Mutating a nanobody against a Magnetospirillum STAS domain-containing protein

The target is a STAS domain-containing protein from Magnetospirillum.

Target sequence: MQYKVQNDGNIALVVLEGQLDFSANDTFEKLLDTLKSSKPAKLVFDLSGLTTIDSVGLGLLYIASEDLQGVPVVLRNPQGYVARLLDLTDASKMFQIERM

Starting nanobody, numbered sequentially along the chain: QVQLQESGGGLVQPGGSLRLSCAASGSFYDVLRMGWYRQTPGNQRELVATIRINGLTRYADSLKGRFTISRENAENTVYLQMNSLKPEDTAIYYCKYEGLDENLIFHRYWGQGTQVTVSS

A model of the two together, with the target as the first chain:
Amino acid sequence: MQYKVQNDGNIALVVLEGQLDFSANDTFEKLLDTLKSSKPAKLVFDLSGLTTIDSVGLGLLYIASEDLQGVPVVLRNPQGYVARLLDLTDASKMFQIERM
Amino acid sequence: QVQLQESGGGLVQPGGSLRLSCAASGSFYDVLRMGWYRQTPGNQRELVATIRINGLTRYADSLKGRFTISRENAENTVYLQMNSLKPEDTAIYYCKYEGLDENLIFHRYWGQGTQVTVSS
Repeated sequence: MQYKVQNDGNIALVVLEGQLDFSANDTFEKLLDTLKSSKPAKLVFDLSGLTTIDSVGLGLLYIASEDLQGVPVVLRNPQGYVARLLDLTDASKMFQIERM
Repeated sequence: QVQLQESGGGLVQPGGSLRLSCAASGSFYDVLRMGWYRQTPGNQRELVATIRINGLTRYADSLKGRFTISRENAENTVYLQMNSLKPEDTAIYYCKYEGLDENLIFHRYWGQGTQVTVSS
């Protein structure tokens, strides 16, 4: 997994690319440390470049939401299987999902 | 459903040690993270330590080096070893369980808490 953090005022935009799975644990932990330090008012994960996600990857997104409690988390432009997984797991109860 | 049973709290003198345990029972799901939090009267629960399924641990900065979280591989049980205890460590310690069910729906559970009192 690769990521890029783009700050737009109080909004943290995180562009995710590749595979969000067990192999992403260490990389995602570093990302979370950056996000906690910047204390954004809103967090956006751009999922347009995410090719795969599994149960571990979904869990990492939930952990981010728990760690940034009080910060709205938006999942933007999920593709293919990622979009289907988010719909089937009722992720909209925890996240705002944007499609463009 | 998951139920959490904390144990190992009690009264201890400053400089002493305690080992807390938290056993998870019930219908087990994919464990994402387990952890310990503590609360003093009039304050919010604060992080003590967490451990992820991959073994990654995190600690509150002020407690690093004195407290150690660990997890038994074959059990959904986590431990908190607390050394060099100080009066300011006096609190109710809560276990937290975070996991996904078989439908990948997120669940969080808290234990009932165990009192730790550090006093001469």

Every structure and every change in binding described here is a prediction, not a measurement.

Trial 1 makes L100->V/F106->I in the binder's CDR3 loop. The predicted interaction is greatly weakened relative to the starting design, our first reference. V100 keeps leucine's contact with target S55 but no longer reaches Y62, while I106 stays against target Y62 and exchanges E66 for M94. The smaller side chains probably cover this surface less well, and new contacts elsewhere do not compensate.

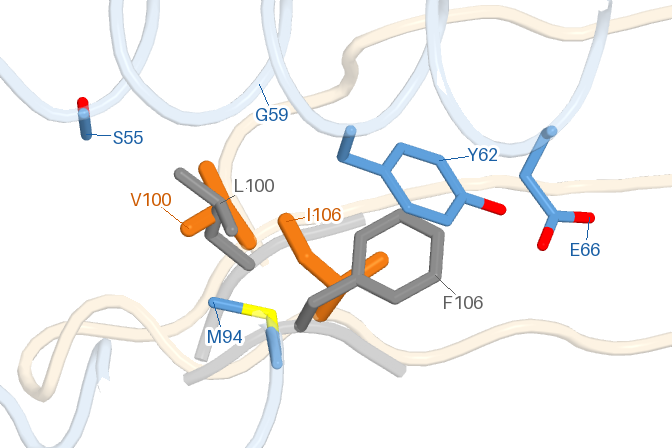
L100->V/F106->I near target S55, Y62, E66 and M94, with old side chains gray, new ones orange and target residues blue. These views use one predicted model apiece and draw its polar contacts as dashes; only those that persist from model to model count as bonds in the text.

Trial 2, L100->R/F106->V, is predicted to reduce affinity sharply. The variant cannot be placed reliably on the target, so its contacts are unknown. Both original residues lie against target Y62, and a charge at one position with a short side chain at the other plausibly disrupts that hydrophobic contact.

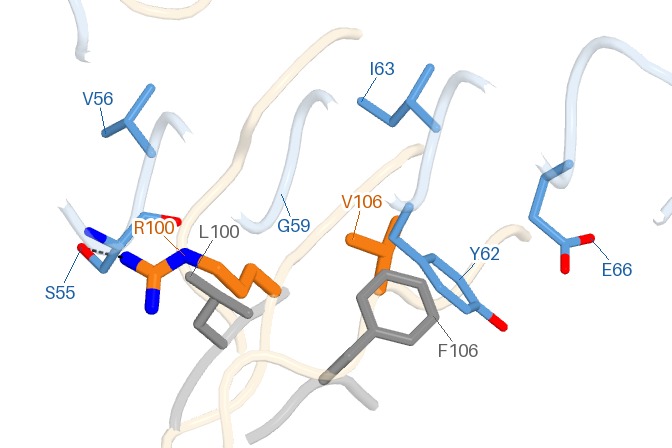
L100->R/F106->V near target S55, Y62 and E66.

Trial 3 is R58->N/R108->Y, which according to the prediction binds worse than the reference. Binder R58 in CDR2 forms salt bridges with target E29 and D33, and R108 in CDR3 with target E66. Their neutral replacements only graze the target, suggesting that this acidic surface rewards positive charge at one or both positions.

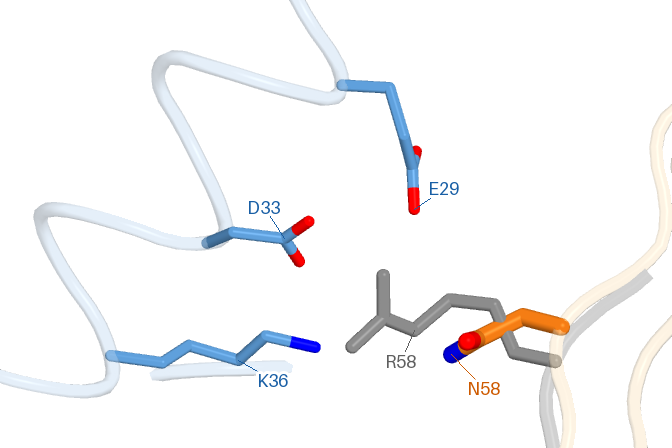
R58->N near target E29, D33 and K36.

In trial 4, R52->L/I105->K is predicted to be a weaker binder. In CDR2, R52 pairs with target E29 and rests against I63, whereas leucine loses the salt bridge and hardly reaches the surface. In CDR3, K105 brings its positive charge near target K93. Lost attraction and added repulsion may both contribute.

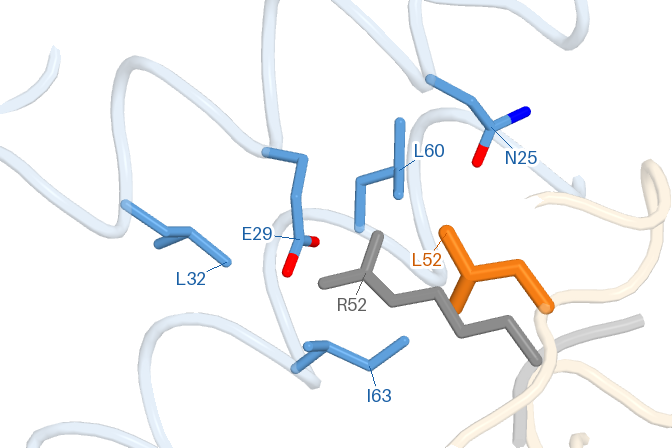
R52->L near target N25, E29 and I63.

With R52->F/N54->D in trial 5, the binder is expected to grip the target worse. F52 lies against target N25, L60 and I63, and its CDR2 neighbor D54 adds a hydrogen bond to target N25 and contact with F22. The salt bridge from position 52 to target E29 is again missing, however, and extra packing seems unable to replace it.

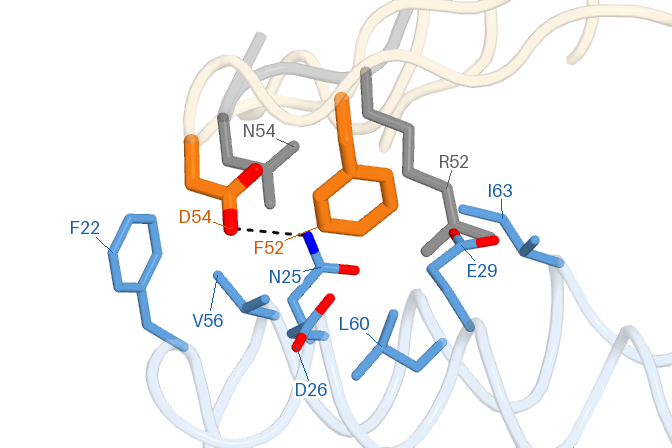
R52->F/N54->D near target F22, N25, E29, L60 and I63.

Trial 6 makes I53->F/E98->S, and the predicted interaction is strengthened. In CDR3, E98 holds a negative charge near target E66. Serine replaces that repulsion with a hydrogen bond, and binder R33 gains a salt bridge to E66 as R108 loses one. In CDR2, I53 has no stable contact and F53 only brushes target N25 and V56, so serine is the likelier cause, though neither mutation is tested alone. This variant becomes the reference.

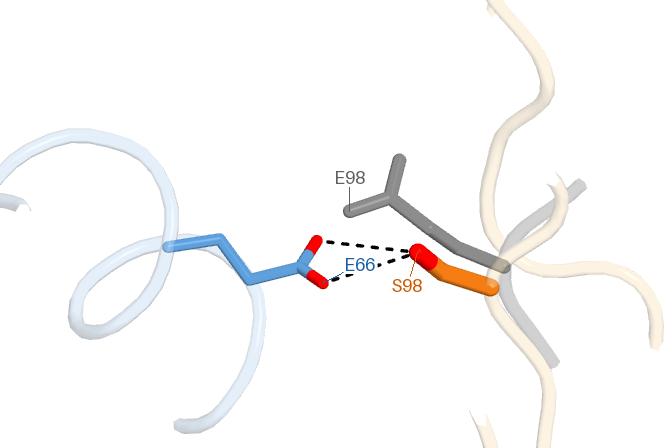
E98->S beside target E66.

Trial 7, N54->D/F106->Y, is predicted to enhance affinity. Tyrosine keeps the ring against target Y62 and E66, reaches M94, and adds a hydrogen bond to E66, a natural partner for its hydroxyl. Position 54 only skims target N25, before and after. Elsewhere, binder F53 settles against target N25 and L60, while K96 loses its salt bridge to target E66. The tyrosine offers a plausible explanation, but is not isolated. Both mutations enter the reference.

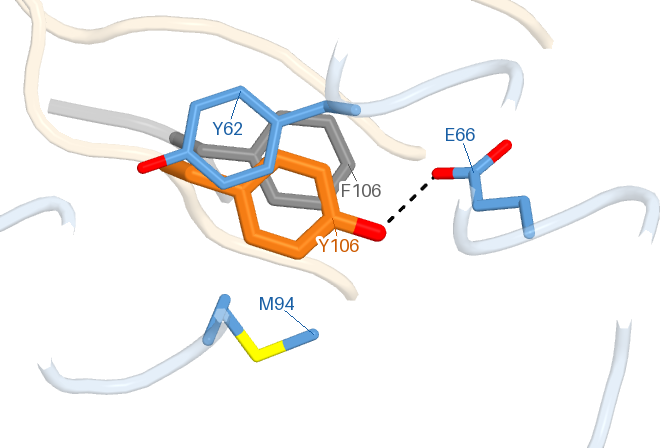
F106->Y near target Y62, E66 and M94.

Trial 8 is L32->W/S98->R, predicted to bind far worse than the reference. Binder L32 in CDR1 sits against target G59 and I63, and S98 hydrogen-bonds to target E66. The variant yields no dependable model of the complex, so crowding by the much larger side chains is only a guess.

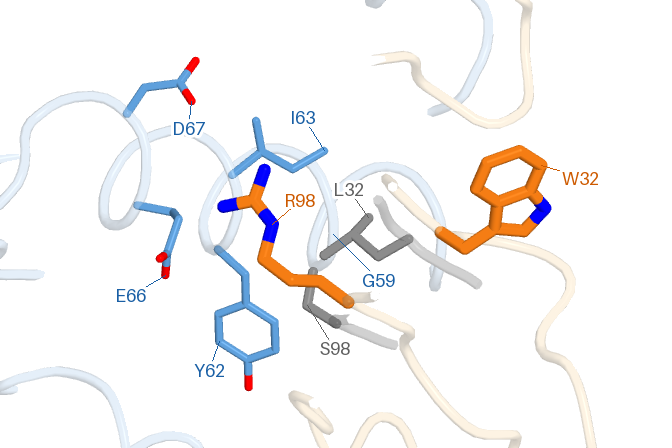
L32->W/S98->R near target G59, I63, E66 and D67.

In trial 9, L100->Y/L104->N is modelled as a much weaker binder. Y100 stays against target Y62 and hydrogen-bonds to the backbone of S55 and G59. Further along CDR3, N104 gives up leucine's packing against target S55 and T89, and Y106 loses its hydrogen bond to target E66. The new polar bonds apparently do not repay the loss of the leucines' nonpolar fit.

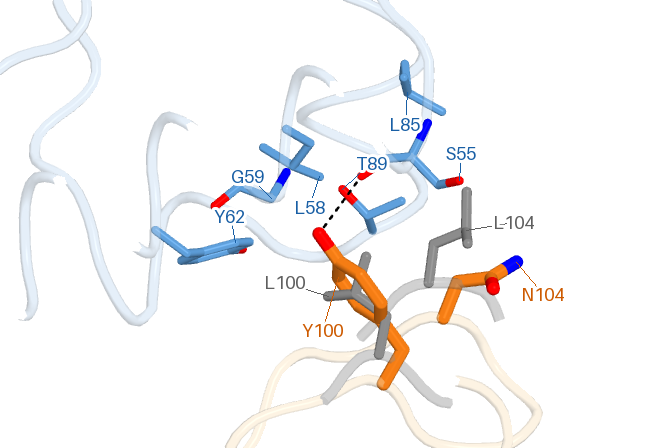
L100->Y/L104->N near target S55, G59, Y62 and T89.

With I105->D/Y106->F in trial 10, the binder's computed grip is far worse. I105 rests on target T89, whereas aspartate bonds to the backbone of target D90 and brings two negative charges together. F106 still meets target Y62 and M94 but lacks the hydroxyl that bonds to E66. Either change could account for the loss.

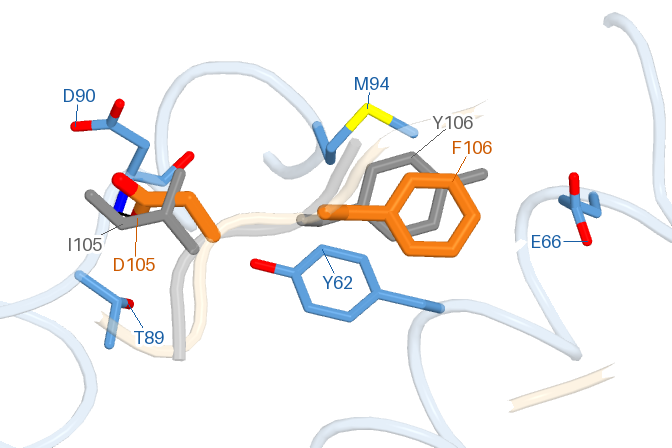
I105->D/Y106->F near target Y62, E66, T89, D90 and M94.

Trial 11 makes L56->Q/Y106->L, and the predicted interaction is greatly weakened. In CDR2, Q56 keeps leucine's contact with target E29 and adds a hydrogen bond, but binder R52 loses its salt bridge to that glutamate. L106 retains target Y62 while losing E66 and M94, which fits a preference for tyrosine here.

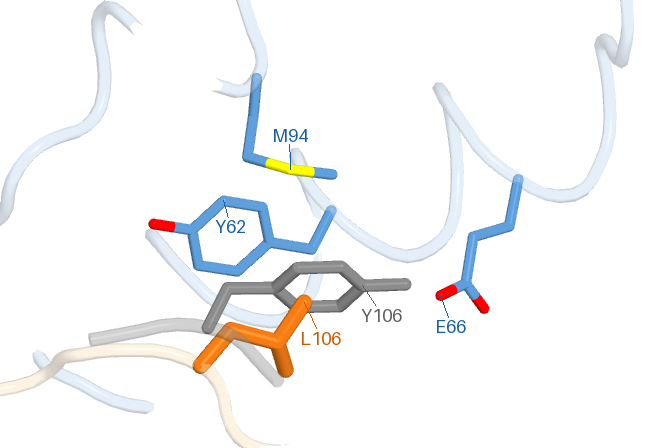
Y106->L near target Y62, E66 and M94.

Trial 12, S98->R/N103->Y, is computed to reduce affinity strongly. R98 replaces serine's hydrogen bond with salt bridges to target E66 and D67, but binder R33 loses its bridges to those same residues. The new arginine seems to displace an existing partner instead of adding to the interface. Position 103 in CDR3 makes only glancing contact with target T89 either way.

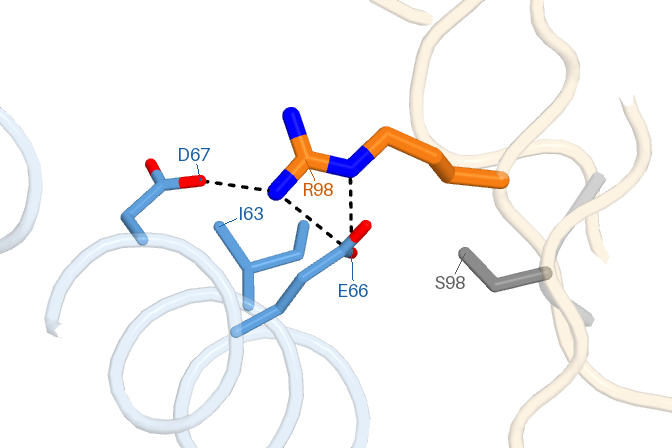
S98->R near target I63, E66 and D67.

Trial 13 is R52->T/L56->K, which according to the prediction binds far worse than the reference. Threonine loses arginine's contacts with target E29 and I63, and binder F53 comes away from target N25 and L60. K56 forms salt bridges with target D26 and E29, yet a positive charge here appears to be no substitute for R52.

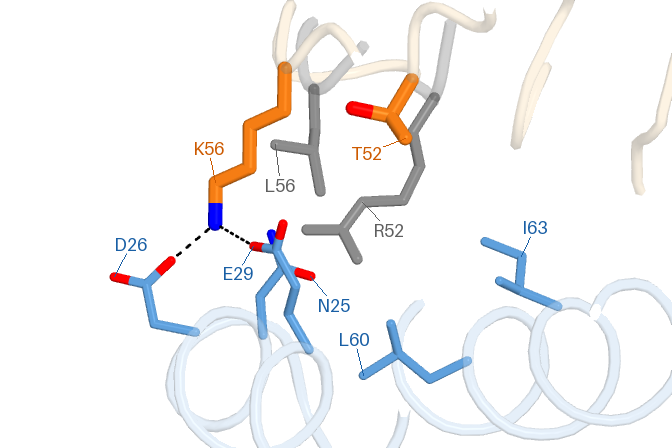
R52->T/L56->K near target D26, E29 and I63.

In trial 14, L56->G/S98->E is predicted to be a much weaker binder. Glycine removes the side chain that leans on target E29. Glutamate restores the like charge beside target E66, which loses both its hydrogen bond from binder S98 and its salt bridge with R33. This agrees with trial 6, although the lost leucine may also matter.

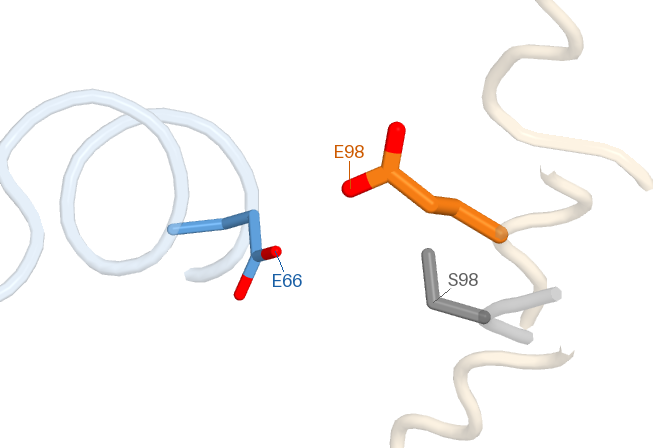
S98->E beside target E66.

With L32->T/L104->F in trial 15, the binder is expected to grip far worse. The direct contacts do not explain this: T32 still meets target G59 and I63, and F104 keeps target S55 and T89 while adding L85. The cost may be indirect, since binder S98, L100 and Y106 lose their interactions with target E66, Y62 and M94, respectively, as if CDR3 had shifted.

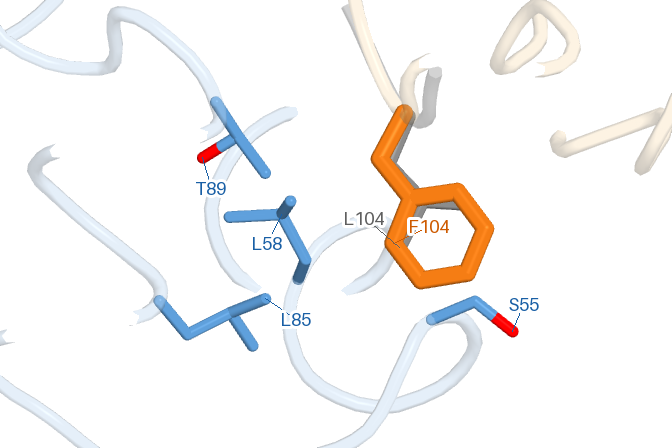
L104->F near target S55, L85 and T89.

Trial 16 makes F53->G/K96->G, and the predicted interaction is strengthened. F53 lies against target N25, V56 and L60, and K96 in CDR3 just reaches target E66, while neither glycine makes a lasting contact. The gains appear elsewhere: binder D30 and R52 hydrogen-bond to target S55 and N25, respectively, and R108 closes against target E66. Removing the side chains may let the loops settle better. This variant becomes the reference.

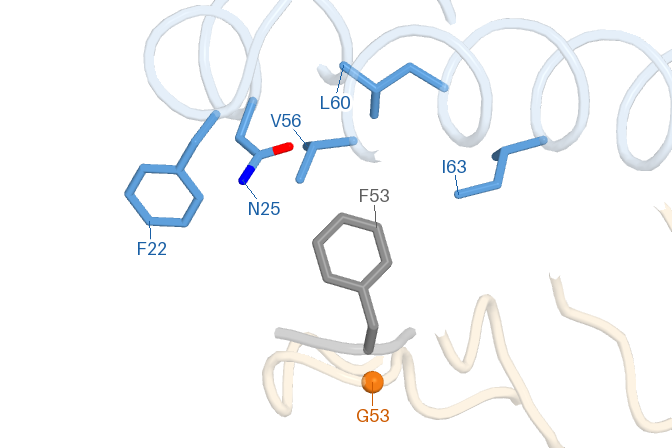
F53->G near target N25, V56 and L60.

Trial 17, S98->H/R108->H, is predicted to cause a large drop in affinity. H98 touches target E66 without serine's hydrogen bond, and H108 loses arginine's salt bridge to it. Binder R33 also loses its bridge to that glutamate. Histidine, usually uncharged at neutral pH, seems a poor replacement around this carboxylate.

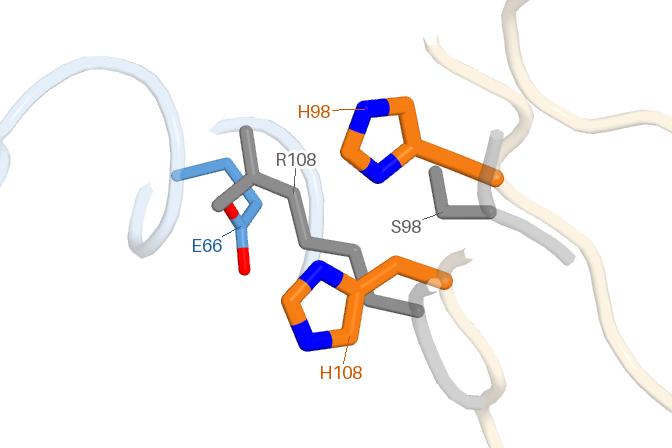
S98->H/R108->H beside target E66.

Trial 18 is M34->S/R52->N, computed to bind far worse than the reference. Asparagine only grazes target N25, giving up arginine's hydrogen bond there, its salt bridge with E29 and its contact with I63. Position 34 in CDR1 has no consistent target contact in either form, so any effect is presumably through the nanobody's own structure.

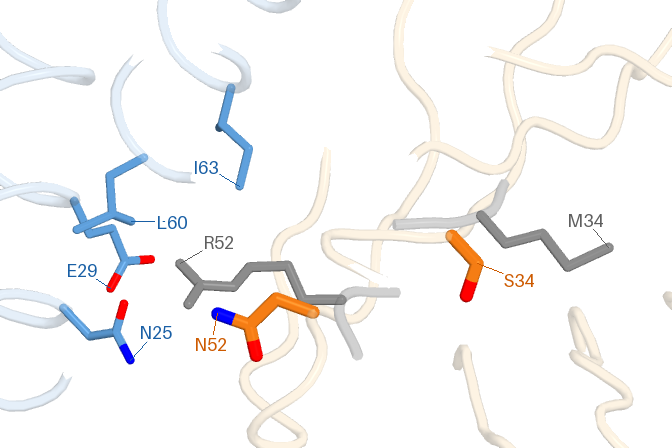
M34->S/R52->N, shown with target N25, E29 and I63.

With D30->L/L56->K in trial 19, the binder's predicted grip is about the same, and the reference is kept. In CDR1, L30 trades a hydrogen bond to target S55 for packing. K56 adds salt bridges to target D26 and E29, while binder R52 loses contact with target I63. These changes may offset one another. That K56 is tolerated here points toward R52->T as the main cost in trial 13.

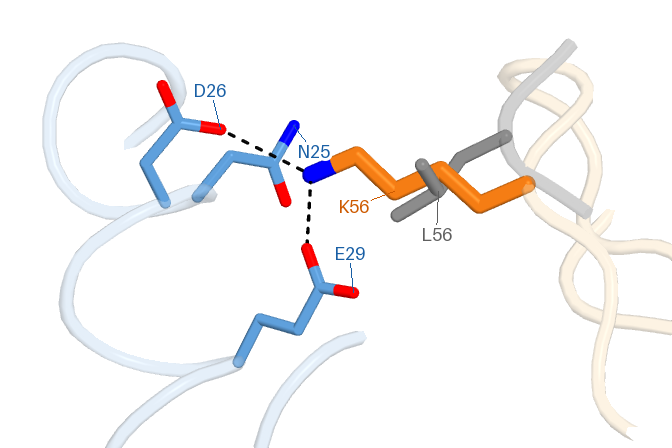
L56->K near target N25, D26 and E29.

The best design overall is that of trial 16, which is predicted to bind far better than the start, with a confidently modelled interface. Relative to the start it carries I53->G/N54->D/K96->G/E98->S/F106->Y.

Final sequence: QVQLQESGGGLVQPGGSLRLSCAASGSFYDVLRMGWYRQTPGNQRELVATIRGDGLTRYADSLKGRFTISRENAENTVYLQMNSLKPEDTAIYYCGYSGLDENLIYHRYWGQGTQVTVSS

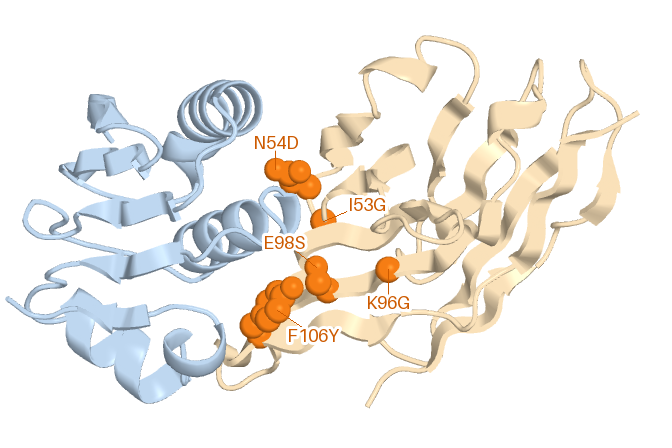
The final complex, with the target pale blue, the binder pale orange and side chains that differ from the start as orange spheres.

The predictions favor a binder that meets the target's acidic residues with well-placed arginines: R33 for target E66 and D67, R52 for E29, R58 for E29, D33 and D67, and R108 for E66. Support is strongest for R52, since every variant replacing it fares worse. Around target E66 they also favor neutral hydrogen-bond donors, a small serine at 98 and a tyrosine at 106 whose ring covers target Y62 and M94. Aliphatic side chains complete the interface, with L32 on target G59 and I63, L100 on S55 and Y62, L104 on S55 and T89, and I105 on T89. Binder positions 53 and 96 can together do without side chains, and 30 and 56 accept some change.

Because the mutations come in pairs, single-position lessons remain inferences. With that limit, the predictions disfavor like charges near target E66, D90 or K93, large side chains at binder position 98, nonaromatic ones at 106, and replacement of the leucines at 32, 100 and 104. They also give little reward to a new salt bridge or hydrogen bond that costs the binder an existing one.